# Fitting a nanobody to a HicB family antitoxin

The target was a HicB family antitoxin from a type II toxin-antitoxin system of Chloroflexota, or possibly one domain of it. Its binding site lay along a helical stretch near the C-terminus and the loops nearby.

Target sequence: MELEDYLAVPYVLAFETVQLPDGRWVRRAEYPELPGCYADAESAVEALDRLEVEQVRYLQERLARGEPIPVPRPPLPGRALGAQRLAFARWLVKEGKLSEQLAES

The starting binder was a 118-residue nanobody: EVQLVESGGGLVQPGGSLTLSCAASGSSFDDYIMAWYRQAPGKKRELVAGIASIGLTAYMDSVKGRFTISRDNAKNSVYLQMNSLRAEDTAVYYCAAVYYSDDDKYYWGQGTLVTVSS

Predicted starting complex, target first:
């Protein structure tokens, strides 16, 4: 499989709030099925943007080293996964499902 | 522009199950986030579940584990499987389509009534 095939795999997308070693709280976007593939930011939308860049870097490094990459589900043909993931996350933020629900706790 | 027609609403007992369907016609179905909203009498419309064309889903907390949204891009259809229904789920359920490139532009169906009562 080539890079673009891995980018079409619908890896599970997870969000969480984490505390950094300096005590700050940030939003983490991650692919748990790709160990170590995550990005942190002050907002969920920004974390997702950074994760899209990080995923490419992560996959390129593993491909260059010949390391195994998990494929838990087959790639989805003909999809612009990054743009759709970002649009979905932005829509959820506008609907109050990502940021507003965390503020209640 | 997309036109949406919901079906599958009805009267059901608490603890029962119901499947809602939404058929889309018009523009390319893959260009939309699909969602189910509901509105109970005297309340604001609220998001129940959403699904991207790539299969990402999200649910309101009170329906997680009970409701499942799915879509069939080949049939231009979206579904809501509702299990373990409660009286608080009584509402008019609306199918919605939201353009990826313009998430302020919504297309709505006419709604289908779900009543959960003994």
């Amino acid at each position: 499989m080539e890079l673009e095939d891995y980018l079409a795999v619908p890896y599970v997308l997870a969000f969480e709030t984490v505390q950094l070693p300096d005590g700050r709280w940030v939003r983490r976007a991650e692919y748990p099925e790709l160990p170590g593939c995550y990005a942190d930011a002050e907002s969920a939308v920004e974390a997702l943007d950074r994760l899209e860049v990080e995923q490419v870097r992560y996959l390129q490094e593993r491909l260059a080293r010949g390391e195994p990459i998990p494929v838990p589900r087959p790639p989805l043909p003909g999809r612009a996964l990054g743009a759709q993931r970002l649009a979905f996350a932005r829509w959820l933020v506008k609907e109050g499902k990502l940021s507003e629900q965390l503020a209640e706790s | 522009e997309v036109q949406l027609v919901e079906s599958g609403g009805g009267l059901v007992q608490p603890g029962g199950s119901l499947t809602l369907s939404c058929a889309a016609s018009g523009s390319s179905f893959d260009d939309y986030i699909m969602a189910w909203y509901r509105q109970a009498p005297g309340k604001k419309r609220e998001l129940v579940a959403g699904i991207a064309s790539i299969g990402l889903t999200a649910y309101m907390d009170s329906v997680k584990g009970r409701f499942t949204i799915s879509r069939d891009n080949a049939k231009n259809s979206v579904y809501l499987q509702m299990n373990s229904l409660r009286a608080e789920d009584t509402a008019v359920y609306y199918c919605a389509a939201v353009y990826y490139s313009d998430d302020d532009k919504y297309y709505w169906g006419q709604g289908t009534l779900v009543t959960v009562s003994s």

All structures and outcomes here were computed, so they are plausible predictions that no measurement has checked. Residues are numbered sequentially along each chain, without an antibody numbering scheme, and every swap was made in the binder.

At the start, binder I33, A52, L56 and A58 gathered around target F88, while binder I33, A35, L47 and V98 lay against target W91. Binder Y37 and Y106 hydrogen-bonded to target E95, and binder D104 formed a salt bridge with target K94.

## The edge of CDR1 and the CDR2 turn

Trial 1 made S28->D, which probably bound about as well as the starting design. Neither serine nor aspartate kept any lasting contact with the target, so the new charge apparently had no partner. S28 stayed.

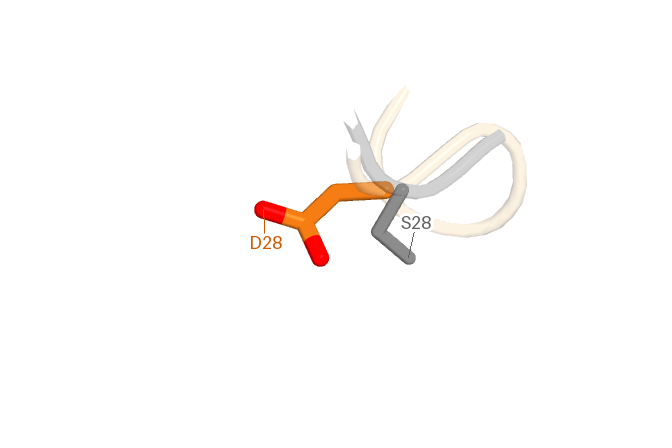
S28->D, with the old side chain gray and the new one orange; target residues, blue in close-ups, were too distant to draw here. The close-ups each come from a single predicted structure, whose polar contacts are dashed; the text goes by what most predictions agree on, which may be fewer bonds.

In trial 2, I54->P reinforced the predicted interaction. Isoleucine had rested on target L81, Q84 and R85, whereas proline only grazed target R73 and L76. Binder S53 lost its hydrogen bond to target Q84, but binder G55 gained a backbone-to-backbone bond with target L13. Proline restricts the backbone and may have shaped the turn for that pairing. The swap was carried forward.

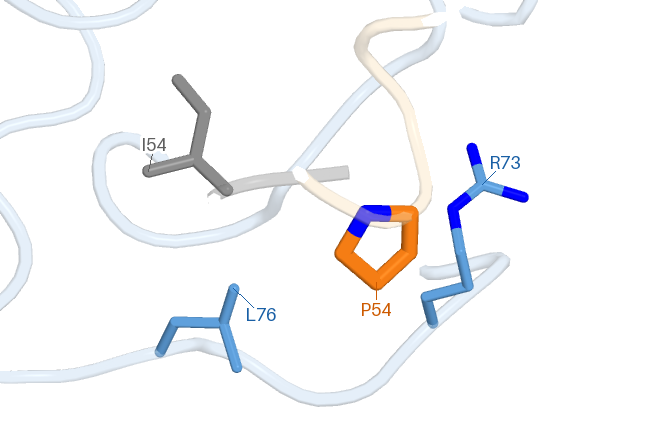
I54->P with target R73 and L76.

Trial 3's swap, L56->H, made the nanobody a worse predicted binder and was dropped. Leucine had touched target L13, Q84, R85 and F88; histidine kept the latter pair and reached target P10. Binder S53 gained a hydrogen bond to target R79, but the backbone bond to target L13 disappeared, suggesting that the ring had displaced the turn.

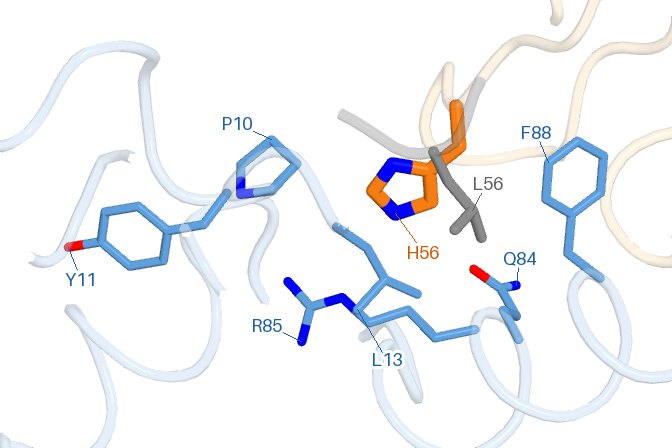
L56->H with target P10, L13, Q84, R85 and F88.

When trial 4 introduced T57->M into the best design so far, predicted binding held steady. Both side chains merely brushed target F88, so the longer methionine seemed to find nothing more to cover. T57 was retained.

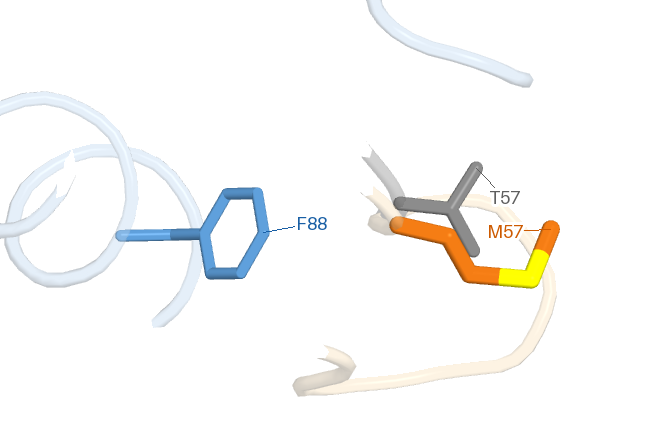
T57->M beside target F88.

Trial 5 modified the binder through A52->S, and its predicted affinity fell. Serine lay against target F88 as alanine had, and binder D31 gained a salt bridge to target R79, but binder G55 and L56 both let go of target L13. A hydroxyl may have been awkward against the nonpolar ring, shifting the loop. A52 stayed.

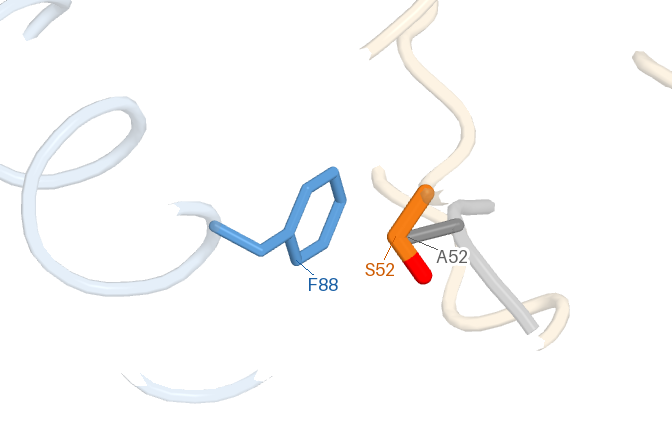
A52->S beside target F88.

## Around target F88 and W91

Trial 6 combined D31->L, I33->P, A52->S and V98->T, and probably bound far worse than the best design so far. Binder D31 had been free of steady contacts, but I33, A52 and V98 had together covered target F88 and W91. The variant could not be placed reliably on the target. Disruption of that nonpolar cover was a plausible cause, though no single swap could be blamed.

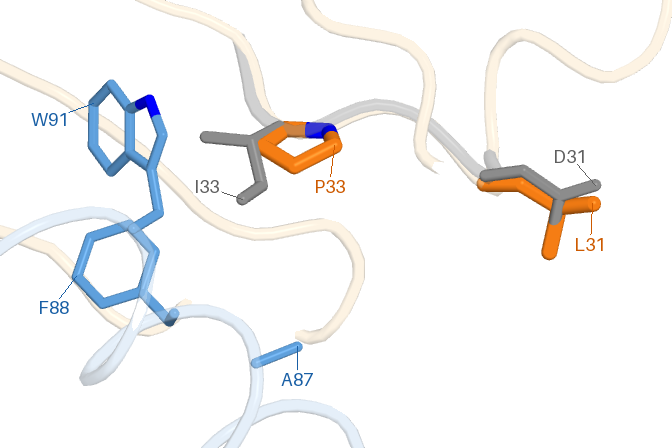
I33->P and D31->L laid onto the earlier pose, with target A87, F88 and W91.

With G50->K in trial 7, the modelled interaction was severely undermined. Glycine had sat at the fringe of target F88 and W91, and the lysine variant had no trustworthy bound arrangement. There was probably little room for a long, charged side chain beside those rings.

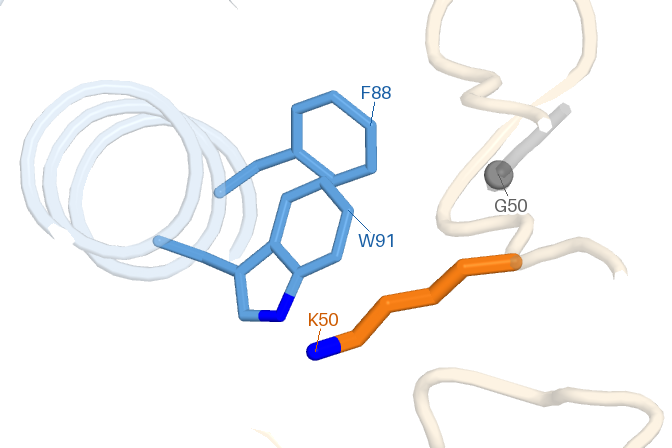
G50->K with target F88 and W91.

Trial 8's T57->K made no appreciable difference to predicted binding and was not kept. Like threonine, lysine only skimmed target F88, and the surrounding contacts were unchanged.

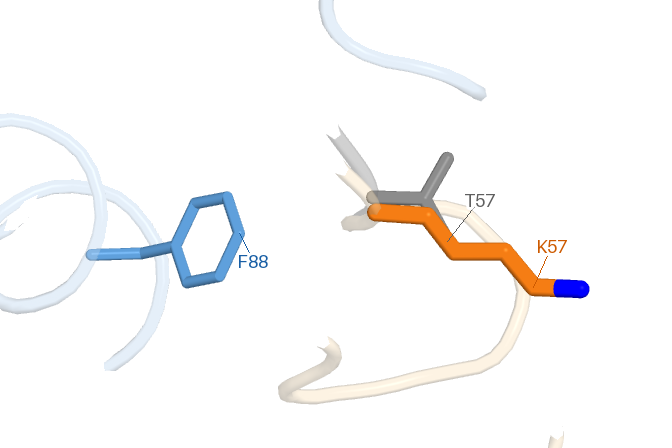
T57->K beside target F88.

When trial 9 introduced L56->S, predicted binding improved. Serine stayed against target F88 while giving up leucine's contacts with target L13, Q84 and R85. Elsewhere, binder A58 left target F88 and binder D30 gained a salt bridge to target R79. Unlike the bulky histidine, a small side chain may have let the binder settle without breaking the backbone pairing. S56 joined P54 in the best design so far.

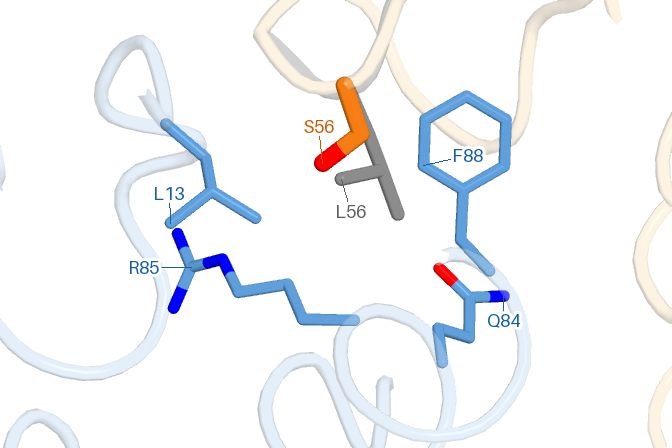
L56->S with target L13, Q84, R85 and F88.

Trial 10 changed the binder through P54->M, and its expected affinity fell sharply. Proline had by now settled on target P10. Methionine instead lay against target L81 and R85, much as the original isoleucine had, and binder S53 again bonded to target Q84. The links to target L13 and R79 were lost, supporting the idea that proline helped position the turn.

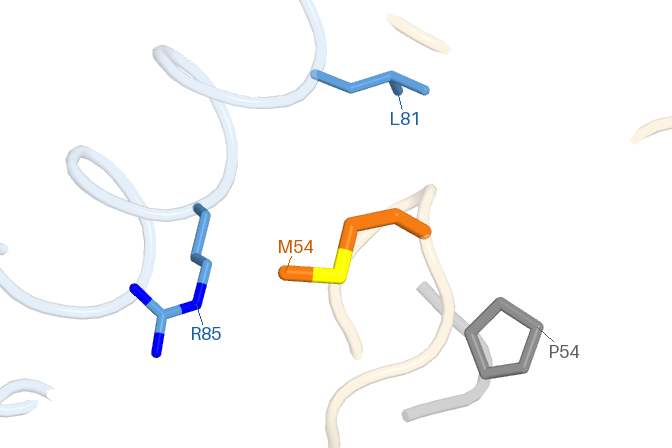
P54->M with target L81 and R85.

Trial 11 repeated T57->K, now alongside S56, and probably bound far worse than the best design so far. Position 57 still only brushed target F88. Binder D103 gained a salt bridge to target R90, but binder D30, G55 and V98 lost their respective contacts with target R79, L13 and W91. The local contact did not explain this shift. A swap that had been neutral in one background was costly in another.

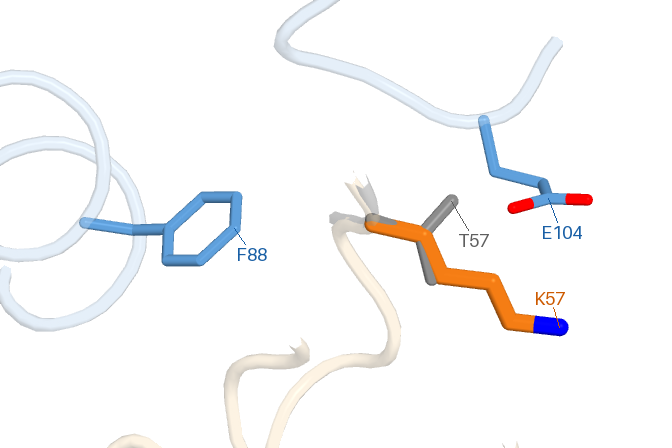
T57->K with target F88 and E104.

In trial 12, I33->F, G50->L, S56->V and Y100->L together greatly weakened the predicted interaction. The original residues at 33, 50 and 56 had faced the target's aromatic patch, and binder Y100 had rested on target Q84 and A87. No dependable pose emerged for the variant. Crowding at binder positions 33 and 50 was possible, but the effects could not be separated.

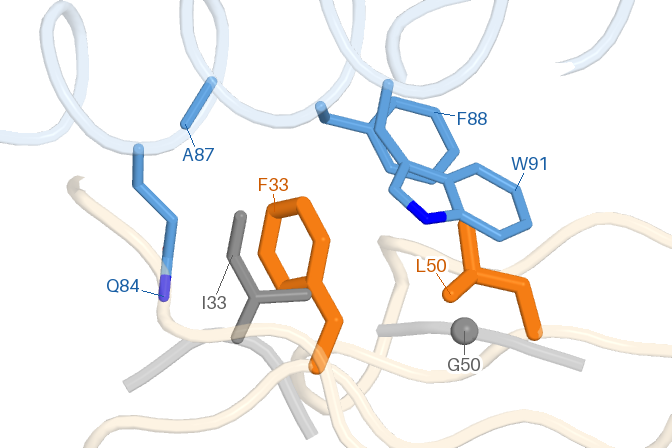
I33->F and G50->L with target Q84, A87, F88 and W91.

## CDR3 on the helix and CDR1 near target R79

Trial 13's D103->I made the nanobody a far worse predicted binder. Isoleucine kept aspartate's backbone hydrogen bond to target K94 and added packing against target A87, R90, W91 and K94. However, binder D30 lost its salt bridge to target R79, and binder G55 its bond to target L13. Those distant losses apparently outweighed the local gain, and D103 stayed.

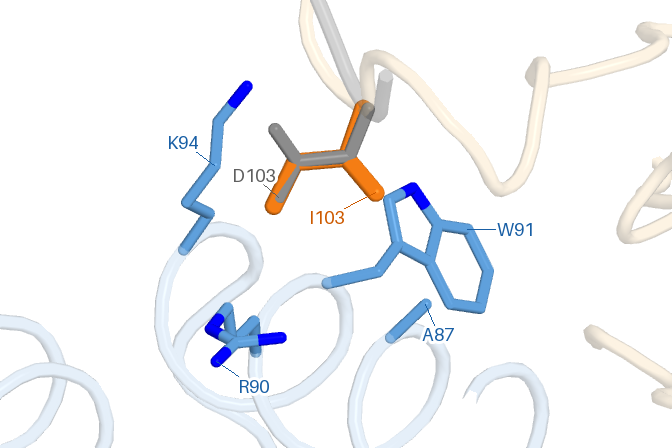
D103->I with target A87, R90, W91 and K94.

When trial 14 introduced S28->D, D30->Y, Y99->D and D103->I together, predicted binding improved greatly. Binder D28, where serine had made no contact, formed a salt bridge with target R79, as did binder D31. Binder Y30 traded the old aspartate's salt bridge for broader packing across target L76 and R79. Binder I103 covered target A87, R90 and W91, while position 99 had no steady contact before or after.

Binder G55 again lost its bond to target L13, but this time binder S56 hydrogen-bonded to that residue's backbone. The helix packing may have paid off because target R79 and L13 remained engaged. S28->D alone had been neutral in the starting design and D103->I alone harmful, so the gain could be credited only to the combination. All four swaps were carried forward.

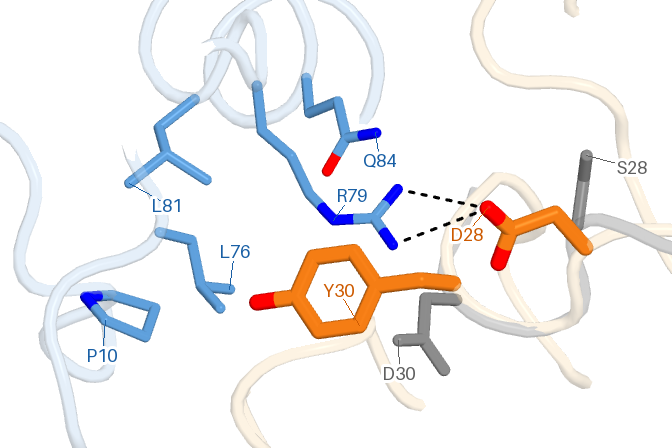
D30->Y and S28->D with target P10, L76, R79, L81 and Q84.

Trial 15 modified the binder through Y30->D, M34->V, A52->S and I103->D, and its predicted affinity dropped steeply. Binder D30 made a backbone hydrogen bond to target Q84 in place of tyrosine's packing, and binder D103 only grazed target R90 and K94. The salt bridges to target R79 vanished too. Binder position 34 stayed out of contact and 52 stayed on target F88. The losses at both flanks probably contributed.

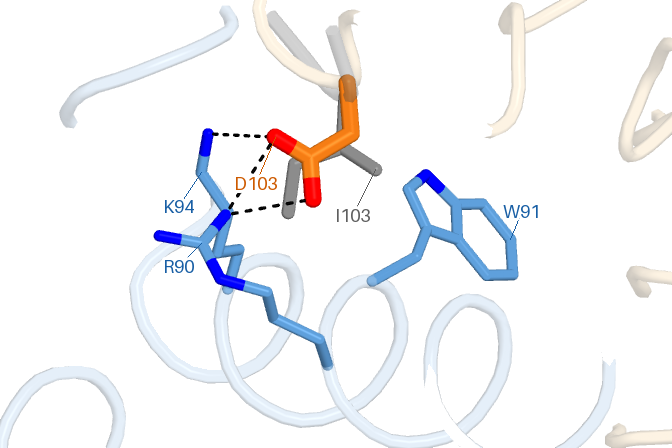
I103->D with target R90, W91 and K94.

In trial 16, Y30->M alone probably gave far worse binding than the best design so far. Methionine still lay against target R79 but no longer covered target L76. A broad aromatic ring can span a leucine and the flat end of an arginine, which the slimmer methionine, like aspartate before it, apparently could not.

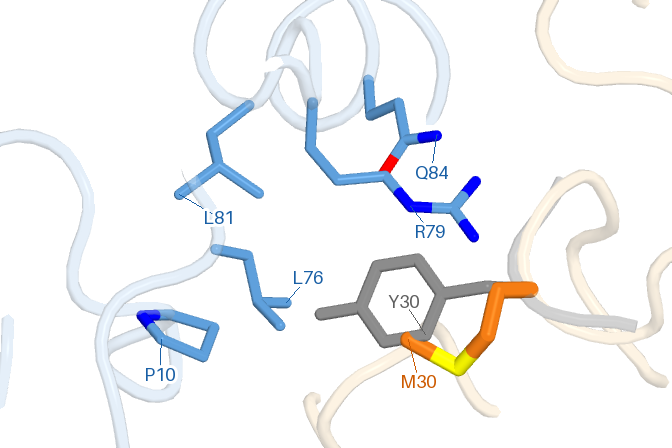
Y30->M with target P10, L76, R79, L81 and Q84.

## Across the three binding loops

Trial 17 brought in D28->A, A35->T, P54->N and A58->F, which strongly undermined the modelled interaction. Binder A28 could not keep the salt bridge to target R79. Binder T35 still met target W91 and N54 still met target P10, while binder F58 turned a glancing touch on target L92 into packing against L92 and K97. The missing charge or a looser turn may have outweighed that gain, but neither was isolated.

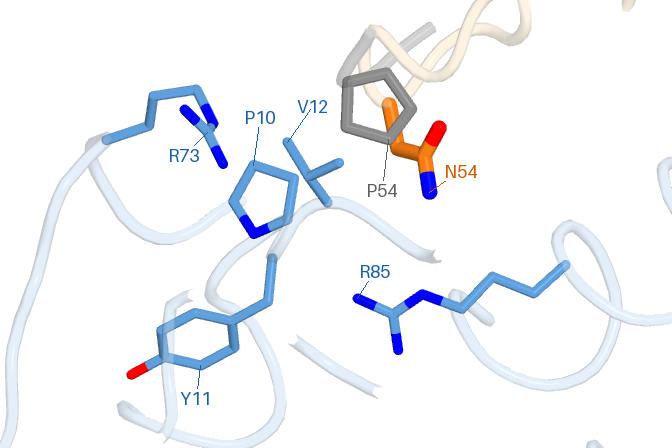
P54->N with target P10, Y11, V12, R73 and R85.

In trial 18, G50->I, P54->M, I103->S and Y106->E made the nanobody a far poorer predicted binder. Binder I50 now pressed against target F88, W91 and L92, and binder M54 reached beyond target P10 to L13 and R85. Meanwhile, CDR3 largely let go: S103 had no steady contact, E106 lacked tyrosine's hydrogen bonds to target W91, K94 and E95, and D104 lost its salt bridge to target K94. Extra CDR2 packing seemingly could not compensate.

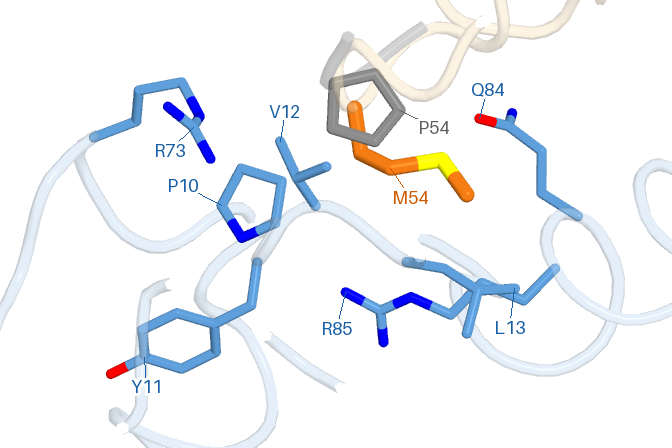
P54->M with target P10, L13, R85 and their neighbours.

When trial 19 introduced A35->D, S56->G, Y59->N and Y100->H, predicted binding declined sharply. Binder D35 put a carboxylate where alanine had met target W91, and binder G56 lacked serine's hydrogen bond to target L13. Binder H100 touched target A83 and Q84 instead of Q84 and A87, while position 59 stayed out of contact. Binder P54 also left target P10. Burying a charge and loosening CDR2 were both plausible costs.

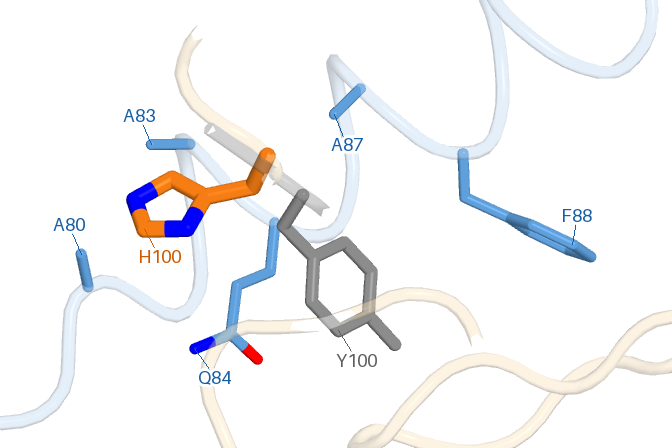
Y100->H with target A80, A83, Q84, A87 and F88.

## The interface as a whole

The best design overall came from trial 14 and carried S28->D, D30->Y, I54->P, L56->S, Y99->D and D103->I. It was predicted to bind far better than the start, with a confidently modelled interface.

Final sequence: EVQLVESGGGLVQPGGSLTLSCAASGSDFYDYIMAWYRQAPGKKRELVAGIASPGSTAYMDSVKGRFTISRDNAKNSVYLQMNSLRAEDTAVYYCAAVDYSDIDKYYWGQGTLVTVSS

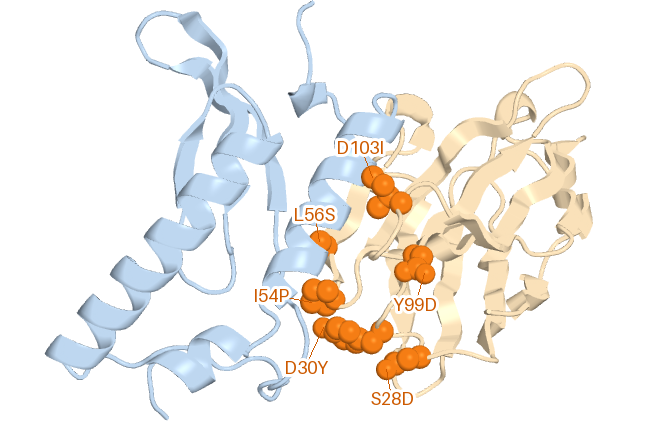
The final complex, with the target pale blue, the binder pale orange and the side chains that differ from the start as orange spheres.

At the centre, the predictions favored a compact nonpolar surface over target F88 and W91, supplied by binder I33, A35, L47, A52 and V98, with glycine at 50. Along the helix, they favored keeping binder Y100 against target Q84 and A87, Y37 and Y106 bonded to target E95, and an acidic residue at 104 opposite target K94.

At the flanks, they favored acidic side chains at binder 28 and 31 around target R79, with an aromatic ring at 30 also reaching target L76. Nonpolar I103 was favored only in the combination that included this CDR1 arrangement. In CDR2, proline at 54 and a small hydrogen-bonding residue at 56 suited the target loop from P10 to L13.

The predictions argued against methionine at binder 30 or 54, lysine at 50, serine at 52, histidine at 56, and lysine at 57 once S56 was present. Other bulky residues at 50 and polar ones at 35 also fared poorly, though only combinations tested them. Added packing was generally disfavored when it cost the binder its hold on target L13, R79 or K94.